Mutating an antibody Fv against an FeS cluster biogenesis protein

The target was an FeS cluster biogenesis domain-containing protein from Paenibacillaceae.

Target sequence (residues named without a prefix): MKLVIEPDAARWYKQELGLVEGDQLRVFVRLGGCGSVQPGLSLGIMKDESRSPGLREVAEGLVFFMEEDQLWYLDGKELHLIYDALEQEAVLEVRG

Starting Fv (heavy chain H: and light chain L:, each numbered sequentially): VH: QITLKESGPTLVKPTQTLTLTCTFSGFSLDSHGSGASWIRQPPGKALEWLASIYSNDLKRYNPSLKSRLTVTKDTSKNQVVLTMTNMDPVDTATYYCARERMGVFYYWGQGTLVTVSS VL: DIQMTQSPSSLSTSVGDRVTITCRASQDIIFFVAWYQQKPGKAPKLLIYDATILKSGVASRFSGSGSGTDFTFTISSLQPEDVATYFCQQSWVAPYTFGQGTKLEIK

Predicted starting complex, target first:
Amino acid sequence: MKLVIEPDAARWYKQELGLVEGDQLRVFVRLGGCGSVQPGLSLGIMKDESRSPGLREVAEGLVFFMEEDQLWYLDGKELHLIYDALEQEAVLEVRG
Amino acid sequence: QITLKESGPTLVKPTQTLTLTCTFSGFSLDSHGSGASWIRQPPGKALEWLASIYSNDLKRYNPSLKSRLTVTKDTSKNQVVLTMTNMDPVDTATYYCARERMGVFYYWGQGTLVTVSS
Amino acid sequence: DIQMTQSPSSLSTSVGDRVTITCRASQDIIFFVAWYQQKPGKAPKLLIYDATILKSGVASRFSGSGSGTDFTFTISSLQPEDVATYFCQQSWVAPYTFGQGTKLEIK
């Protein structure tokens, strides 16, 4: 179980949200969307500060993390943040 | 280029069932996270989300209309179909299909006006 | 259901002016709000999602801000082609709900 961040996706967030070095991005479980791993539950990303991170990855000077108490959603799989060139946006994808 | 187009009857009598087809190109509903949605707009009024269907065949319905709605897909034809039963004059609206991701409607069809009158 | 309340319902202003439209959610939606432009007789067009993210191909004079329950949409310098109705929409949880719209006109 790990967090993999493509540089292009991290750069997209940095530009779109006006982020600076050291800014933290929380990956979290939310209701809605298609429910990629668990039906009816999806992942979101927001600027926030970590409290008890279980997964953490630095890319383009940004800290991406998922809190320990939410890791159950991944069911032992990998979480990838990738740049979708067709949609011209970063997207979360669970692999694995 | 992503496009969507609604097709179906433009006039329906009260109590009849409306069936609308959305034909799309430039994306696949088999793609991870992809969805298609139906939204309607009564003349001069707010948009109202009706239903969504996703690549994993999850379906979501507006609870206020859930007993009247069915959404299905045929990915081989690039189509999504909305069925709405027991139509009433208050259901007169422009009906749109849209490409959805995470509750956001990225691309919209041109819409089709459906009038419900006797 | 989460209600989205827009203000104002209509606005008339001059080319080059800064335009501000607000949207309030009846519940905390974090930042999951989208903004759409709808010109007369046309389908809505996505401008902004997740409160602040500009959809690819959308002019940079459009921007969004806010979090929690209070959100703002801004046109930094109004252009003639911006005459339209603008809607906010919460994308946090189904049923996805829209504001009633703000009709923008040029004096």
């Amino acid at each position: 179980m790990k967090l993999v961040i493509e540089p292009d996706a991290a750069r997209w967030y940095k530009q779109e949200l006006g982020l600076v070095e050291g800014d933290q991005l929380r990956v979290f479980v939310r209701l809605g969307g298609c429910g990629s791993v668990q039906p009816g539950l999806s992942l979101g990303i927001m600027k926030d500060e970590s409290r008890s991170p279980g997964l953490r990855e630095v890319a383009e000077g940004l800290v991406f993390f998922m809190e320990e108490d939410q890791l159950w959603y991944l069911d032992g799989k990998e979480l990838h943040l990738i740049y979708d060139a067709l949609e011209q946006e970063a997207v979360l994808e669970v692999r694995g | 280029q992503i496009t969507l187009k609604e097709s179906g009857p433009t006039l329906v009598k009260p109590t009849q069932t409306l069936t609308l087809t959305c034909t799309f190109s430039g994306f696949s509903l088999d793609s991870h996270g992809s969805g298609a949605s139906w939204i309607r707009q009564p003349p001069g009024k707010a948009l109202e989300w009706l239903a969504s269907i996703y690549s994993n065949d999850l379906k979501r319905y507006n609870p206020s209309l859930k007993s009247r709605l069915t959404v299905t897909k045929d990915t081989s034809k690039n189509q999504v179909v909305l069925t709405m039963t027991n139509m009433d004059p208050v259901d007169t609206a422009t009906y749109y299909c849209a490409r959805e991701r995470m509750g956001v409607f990225y691309y919209w069809g041109q819409g089709t006006l459906v009038t419900v009158s006797s | 259901d989460i209600q989205m309340t827009q203000s104002p319902s209509s606005l008339s202003t001059s080319v080059g002016d800064r335009v501000t439209i607000t949207c309030r959610a009846s519940q905390d939606i974090i930042f999951f709000v989208a903004w759409y432009q709808q010109k007369p007789g046309k389908a809505p067009k996505l401008l902004i999602y997740d409160a602040t993210i500009l959809k690819s191909g959308v002019a940079s004079r459009f921007s969004g801000s806010g979090s929690g329950t209070d959100f703002t949409f801004t046109i930094s310098s109004l252009q003639p082609e911006d005459v339209a109705t603008y809607f906010c929409q919460q994308s946090w949880v189904a049923p996805y709900t829209f504001g009633q719209g703000t009709k923008l006109e040029i004096k």

Nothing here was measured; all structures and outcomes were computed predictions.

In the first trial, with H:R99H, the predicted hold of the binder on the target loosened. H:Arg99, in CDR-H3, had rested against Glu87 in a target loop and formed a salt bridge with it. The variant could not be placed reliably, but histidine is shorter and mostly uncharged, so loss of that charge pairing was a likely cause. The starting design remained the current lead.

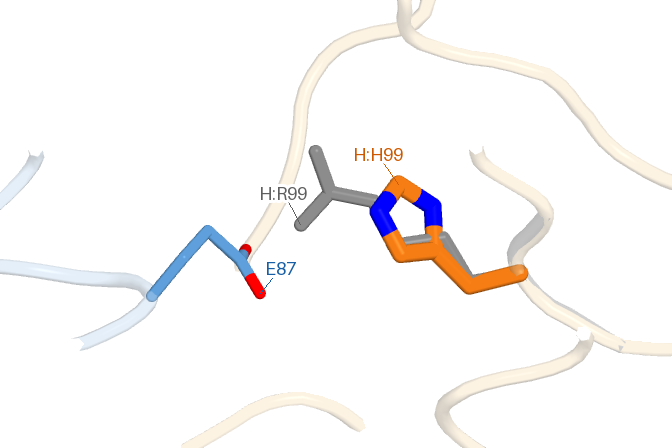
H:R99H beside Glu87, with the variant laid onto the earlier design's pose, the old side chain in gray, the new one in orange and the target in blue. Throughout, dashed lines are the polar contacts of just the one model drawn; the text goes by what most predictions agree on, which may be fewer bonds.

For binding to the target, L:F32M was predicted to be harmful. L:Phe32, in CDR-L1, had lain against Phe28 and Arg30 on a target strand. A flat ring suits both an aromatic neighbor and the face of an arginine, and flexible methionine may have been a poor substitute, although its own contacts were uncertain. The mutation was dropped.

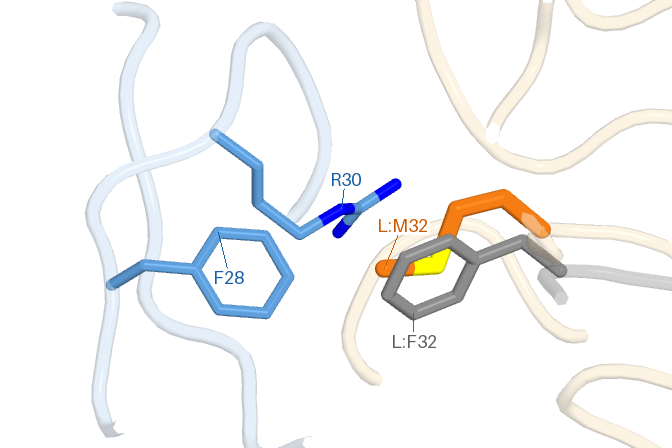
L:F32M with target residues Phe28 and Arg30.

H:Y106K left the Fv a far stronger binder in the prediction. H:Tyr106, in CDR-H3, had touched Glu89 and hydrogen-bonded to it, whereas lysine formed salt bridges with Glu87 and Glu89. Elsewhere, L:Tyr96 gained a hydrogen bond to the Gly33 backbone, while H:Asn56 lost its contacts with Cys34 and H:Arg60 stopped packing against Gly32. Matching this acidic patch with a positive charge probably outweighed those losses. The variant became the current lead.

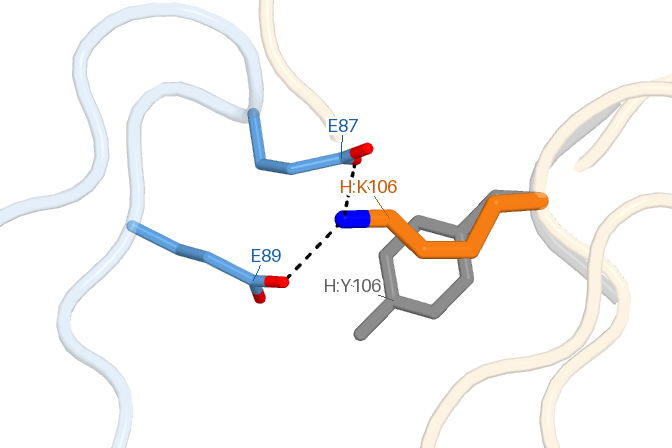
H:Y106K with target residues Glu87 and Glu89.

L:S91F weakened predicted binding. This CDR-L3 position hydrogen-bonded to Arg30 through its backbone with either side chain. Its neighbor L:Trp92, however, lost its own backbone bond to Arg30, and the backbone of H:Met102 gained one. The bulky ring may have disturbed the way the loops fitted around the target's arginine. Serine was retained.

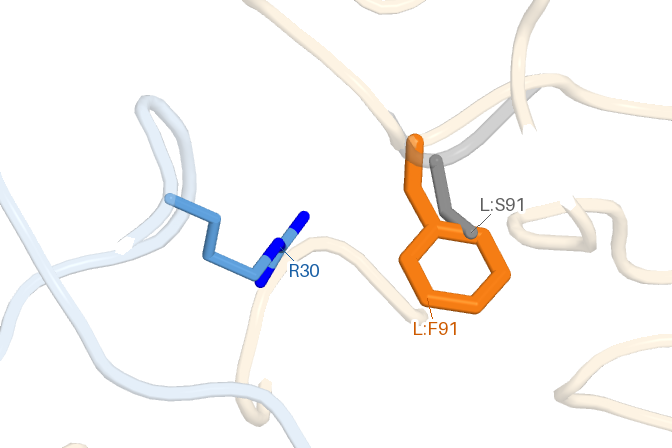
L:S91F next to Arg30 of the target.

Against the current lead, L:I53T was predicted to make the Fv a poorer binder. L:Ile53, in CDR-L2, had packed against Leu17 and the helix residue Trp12, while threonine reached only Trp12. The smaller, more polar side chain presumably covered this hydrophobic surface less well, and isoleucine stayed.

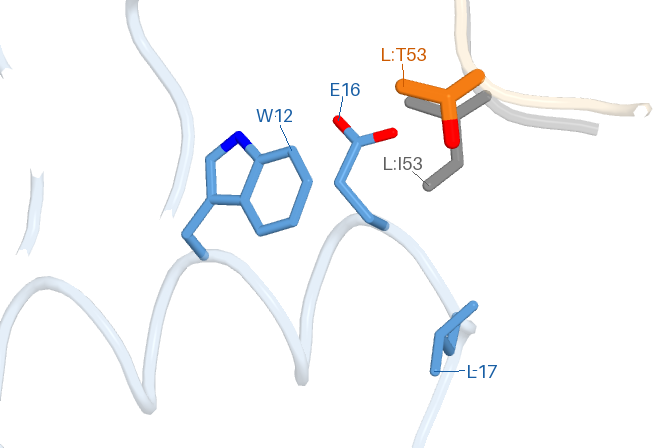
L:I53T with target residues Trp12, Glu16 and Leu17.

With H:K106S + L:I53K, the modelled hold on the target loosened greatly. Serine removed the charge that had paired with Glu87 and Glu89, and lysine put a charge where L:Ile53 had met Trp12 and Leu17. Either change could have been costly, but the variant had no dependable binding geometry, and the trial could not separate their effects. Neither was kept.

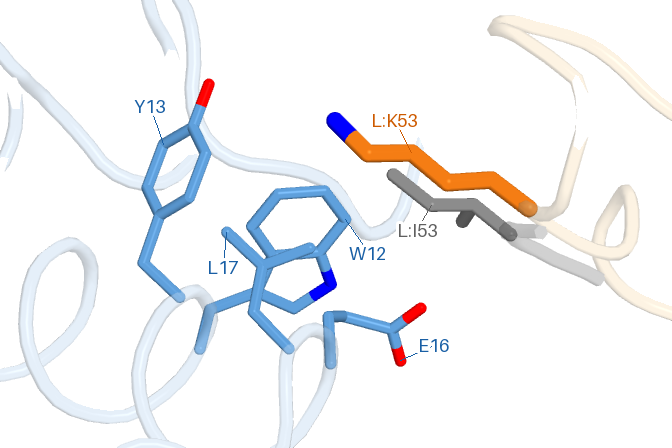
L:I53K with target residues Trp12, Tyr13, Glu16 and Leu17.

For predicted binding, H:H32S was essentially inconsequential. H:His32, in CDR-H1, had packed against Ser36 and Glu93 and made hydrogen bonds to Ser36 and the Leu92 backbone. Serine kept only hydrogen bonding to Ser36, which suggested that the ring's additional contacts contributed little. The current lead kept its histidine.

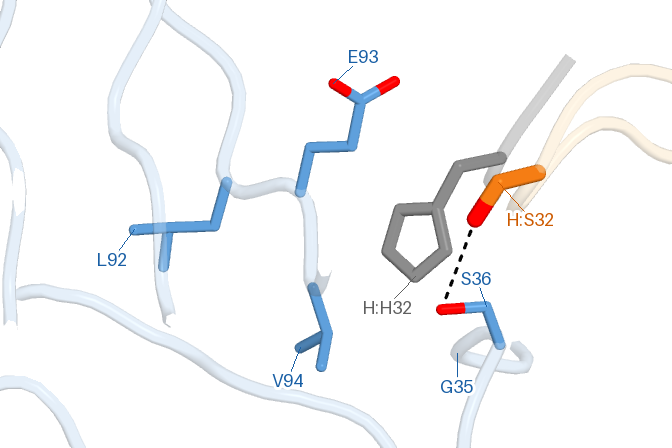
H:H32S among target residues Gly35, Ser36, Leu92, Glu93 and Val94.

H:L58F made the Fv a stronger binder, as computed. H:Leu58, in CDR-H2, had touched only Cys34, whereas phenylalanine also extended over Pro39 and Gly40, although L:Val93 lost its packing against Leu31. Proline and glycine offer surfaces on which an aromatic ring can lie closely, a plausible source of the gain. The mutation joined H:Y106K in the current lead.

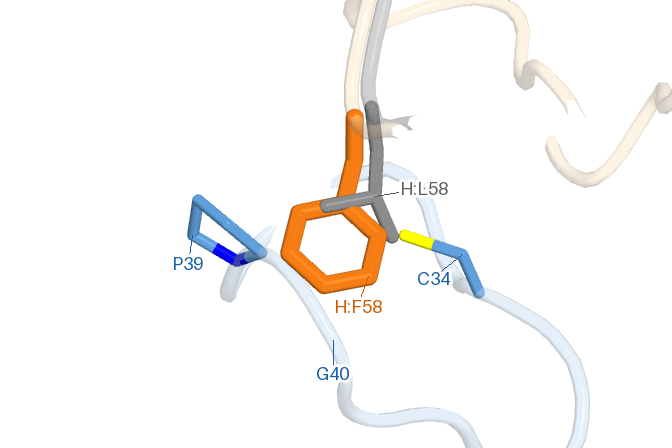
H:L58F with target residues Cys34, Pro39 and Gly40.

H:H32I + H:K106R had no appreciable effect on predicted binding. H:Ile32 still packed against Ser36 and Glu93 but lacked the histidine's hydrogen bond to Ser36. H:Arg106 kept the salt bridge to Glu89 and lost the one to Glu87. The result was consistent with a tolerant CDR-H1 site and with either positive residue serving at the acidic patch, though opposing effects could have cancelled. The pair was not carried forward.

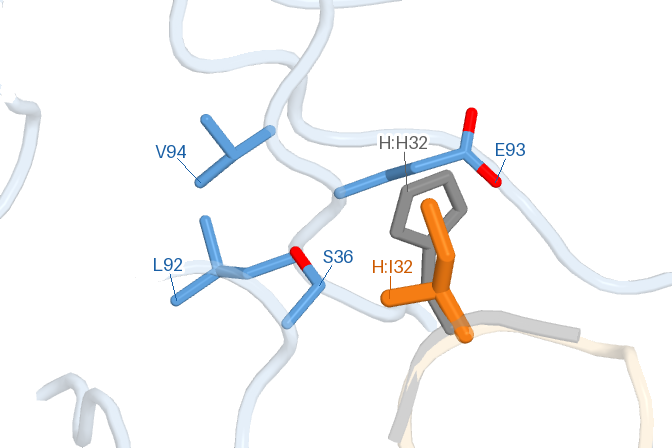
H:H32I with target residues Ser36, Leu92, Glu93 and Val94.

Relative to the current lead, H:R60L was predicted to give a poorer binder. H:Arg60, in CDR-H2, had hydrogen-bonded to the backbone of Leu31, Gly33 and Gly40. A leucine side chain cannot make such bonds, and it only grazed Gly33. Nearby, H:Phe58 traded Cys34 for Gly33, and L:Trp92 and L:Tyr96 lost their hydrogen bonds to the Gly32 and Gly33 backbone. New packing of H:Met102 against Cys34 and L:Val93 against Leu31 apparently did not make up for this wider disturbance along the target loop. Arginine stayed.

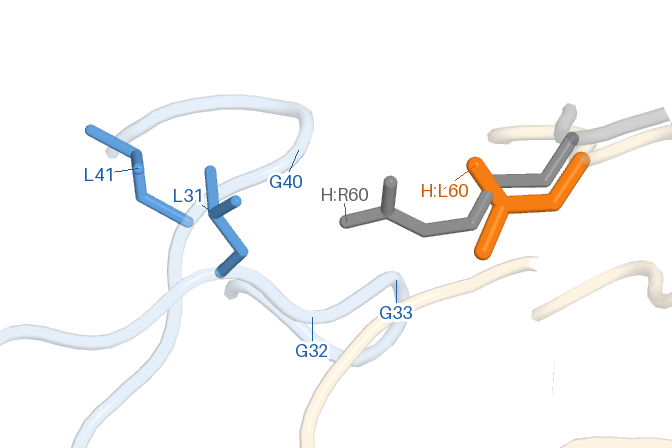
H:R60L among target residues Leu31, Gly32, Gly33, Gly40 and Leu41.

With H:F58M + H:E100I, the binder's computed grip became much looser. H:Met58 retained Cys34 but gave up Pro39 and Gly40. In CDR-H3, H:Glu100 had only brushed Gly33, and isoleucine made no lasting contact. The hydrogen bonds from H:Arg60 to Leu31 and between L:Trp92 and Gly32 also disappeared, while L:Val93 regained Leu31. Losing the ring probably hurt, and replacing the glutamate may have altered the shape of CDR-H3, but their shares were unknown. Both mutations were discarded.

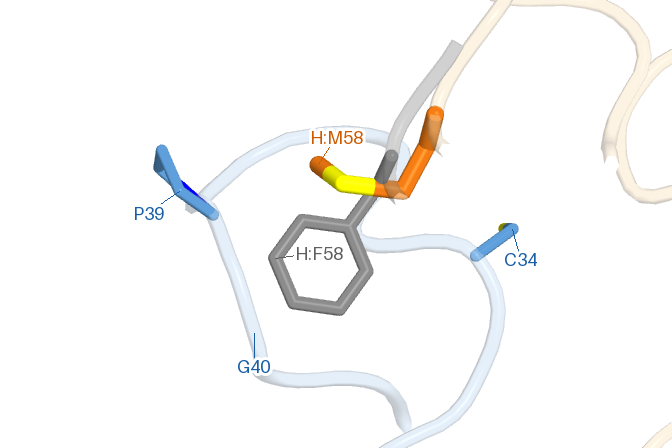
H:F58M with target residues Cys34, Pro39 and Gly40.

For binding to the target, H:M102L + L:I53T was predicted to be of little consequence. H:Met102, in CDR-H3, had packed against Arg30 and Ser42, whereas leucine made only glancing contact with these and with Gly32, Gly33 and Leu43. L:Thr53 touched Trp12 and Glu16, where isoleucine in this lead touched only Trp12. L:I53T alone had been unfavorable earlier, so perhaps leucine compensated, or threonine cost less once there was no Leu17 contact to lose. The current lead did not change.

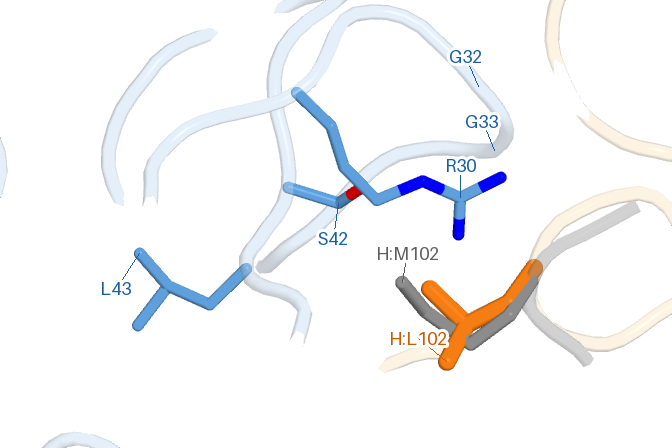
H:M102L among target residues Arg30, Gly32, Gly33, Ser42 and Leu43.

L:S56H left the Fv about as good a binder in the prediction. At this CDR-L2 position, serine and histidine each rested against Gln88 and hydrogen-bonded to it. The larger polar side chain seemed to do the same job without adding anything, and serine was retained.

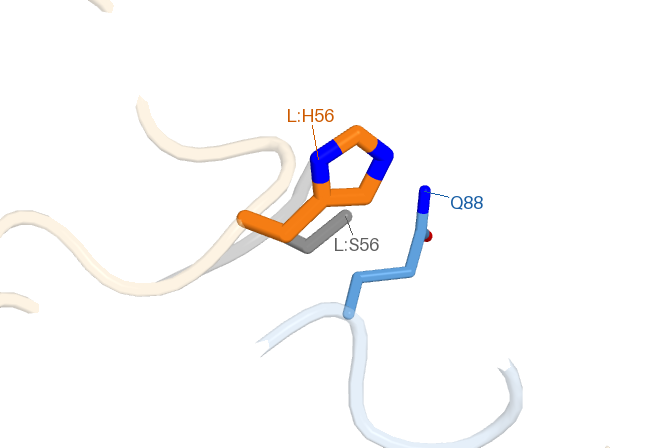
L:S56H next to Gln88 of the target.

H:M102N + L:I30L improved predicted binding. H:Asn102 only skimmed Arg30 and Gly33, giving up the methionine's packing against Arg30 and Ser42. In CDR-L1, L:Ile30 had scarcely reached Met46, whereas leucine settled against Phe28. Meanwhile L:Trp92 lost its contact with Phe28, and the framework residue H:Ile2 gained one with Glu87. Leucine's different branching may have suited Phe28, and polar asparagine may have suited the surroundings of Arg30, but neither was tested alone. Both entered the current lead.

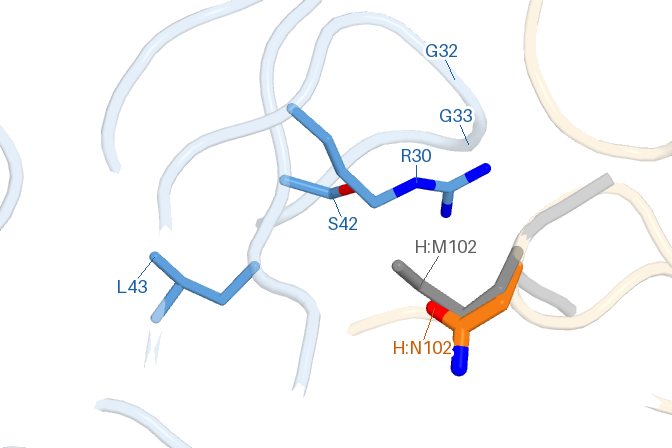
H:M102N among target residues Arg30, Gly32, Gly33, Ser42 and Leu43.

Against that lead, H:R60T was predicted to leave binding roughly unchanged. The arginine's hydrogen bonds to the backbone of Leu31, Gly33 and Gly40 vanished, and threonine had no persistent contact with the target. H:Asn56 took over packing against Ser36 from H:His32, and L:Val93 regained Leu31. The arginine's bonds thus appeared dispensable here. The earlier cost of H:R60L may have come from its disturbance of neighboring contacts or from the different lead, but the contacts did not settle this. The mutation was not adopted.

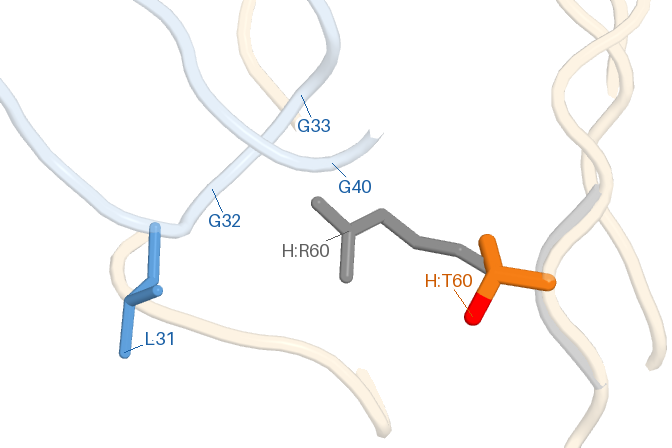
H:R60T with target residues Leu31, Gly32, Gly33 and Gly40.

The best design overall carried H:L58F + H:M102N + H:Y106K + L:I30L. It was predicted to bind far better than the starting Fv, and its interface was modelled with confidence.

Final sequence: VH: QITLKESGPTLVKPTQTLTLTCTFSGFSLDSHGSGASWIRQPPGKALEWLASIYSNDFKRYNPSLKSRLTVTKDTSKNQVVLTMTNMDPVDTATYYCARERNGVFKYWGQGTLVTVSS VL: DIQMTQSPSSLSTSVGDRVTITCRASQDILFFVAWYQQKPGKAPKLLIYDATILKSGVASRFSGSGSGTDFTFTISSLQPEDVATYFCQQSWVAPYTFGQGTKLEIK

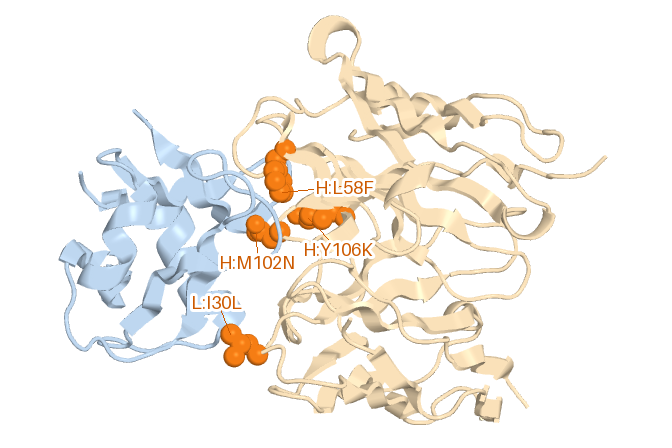
The whole final complex, with the target in pale blue, the binder in pale orange and the side chains that differ from the start as orange spheres.

For this target, the predictions most clearly favored positive charge facing the acidic patch of Asp84, Glu87 and Glu89. H:Arg99, H:Arg101 and H:Lys106 supplied it, although H:Arg101 was never varied. They also favored aromatic rings at H:Phe58, over Cys34, Pro39 and Gly40, and at L:Phe32, against Phe28 and Arg30. Hydrophobic L:Ile53 was the safer choice beside Trp12, and small L:Ser91 suited the place where the CDR-L3 backbone met Arg30. H:Asn102 and L:Leu30 were favored as a pair.

H:His32 and L:Ser56 tolerated the replacements tried, while H:Arg60 could give way to threonine in one lead but not to leucine in another. The predictions argued against removing positive charge from the acidic patch, exchanging the rings of H:Phe58 or L:Phe32 for aliphatic side chains, adding bulk at L:Ser91, and making changes that disrupted the light chain's hydrogen bonds to the target backbone at Gly32 and Gly33.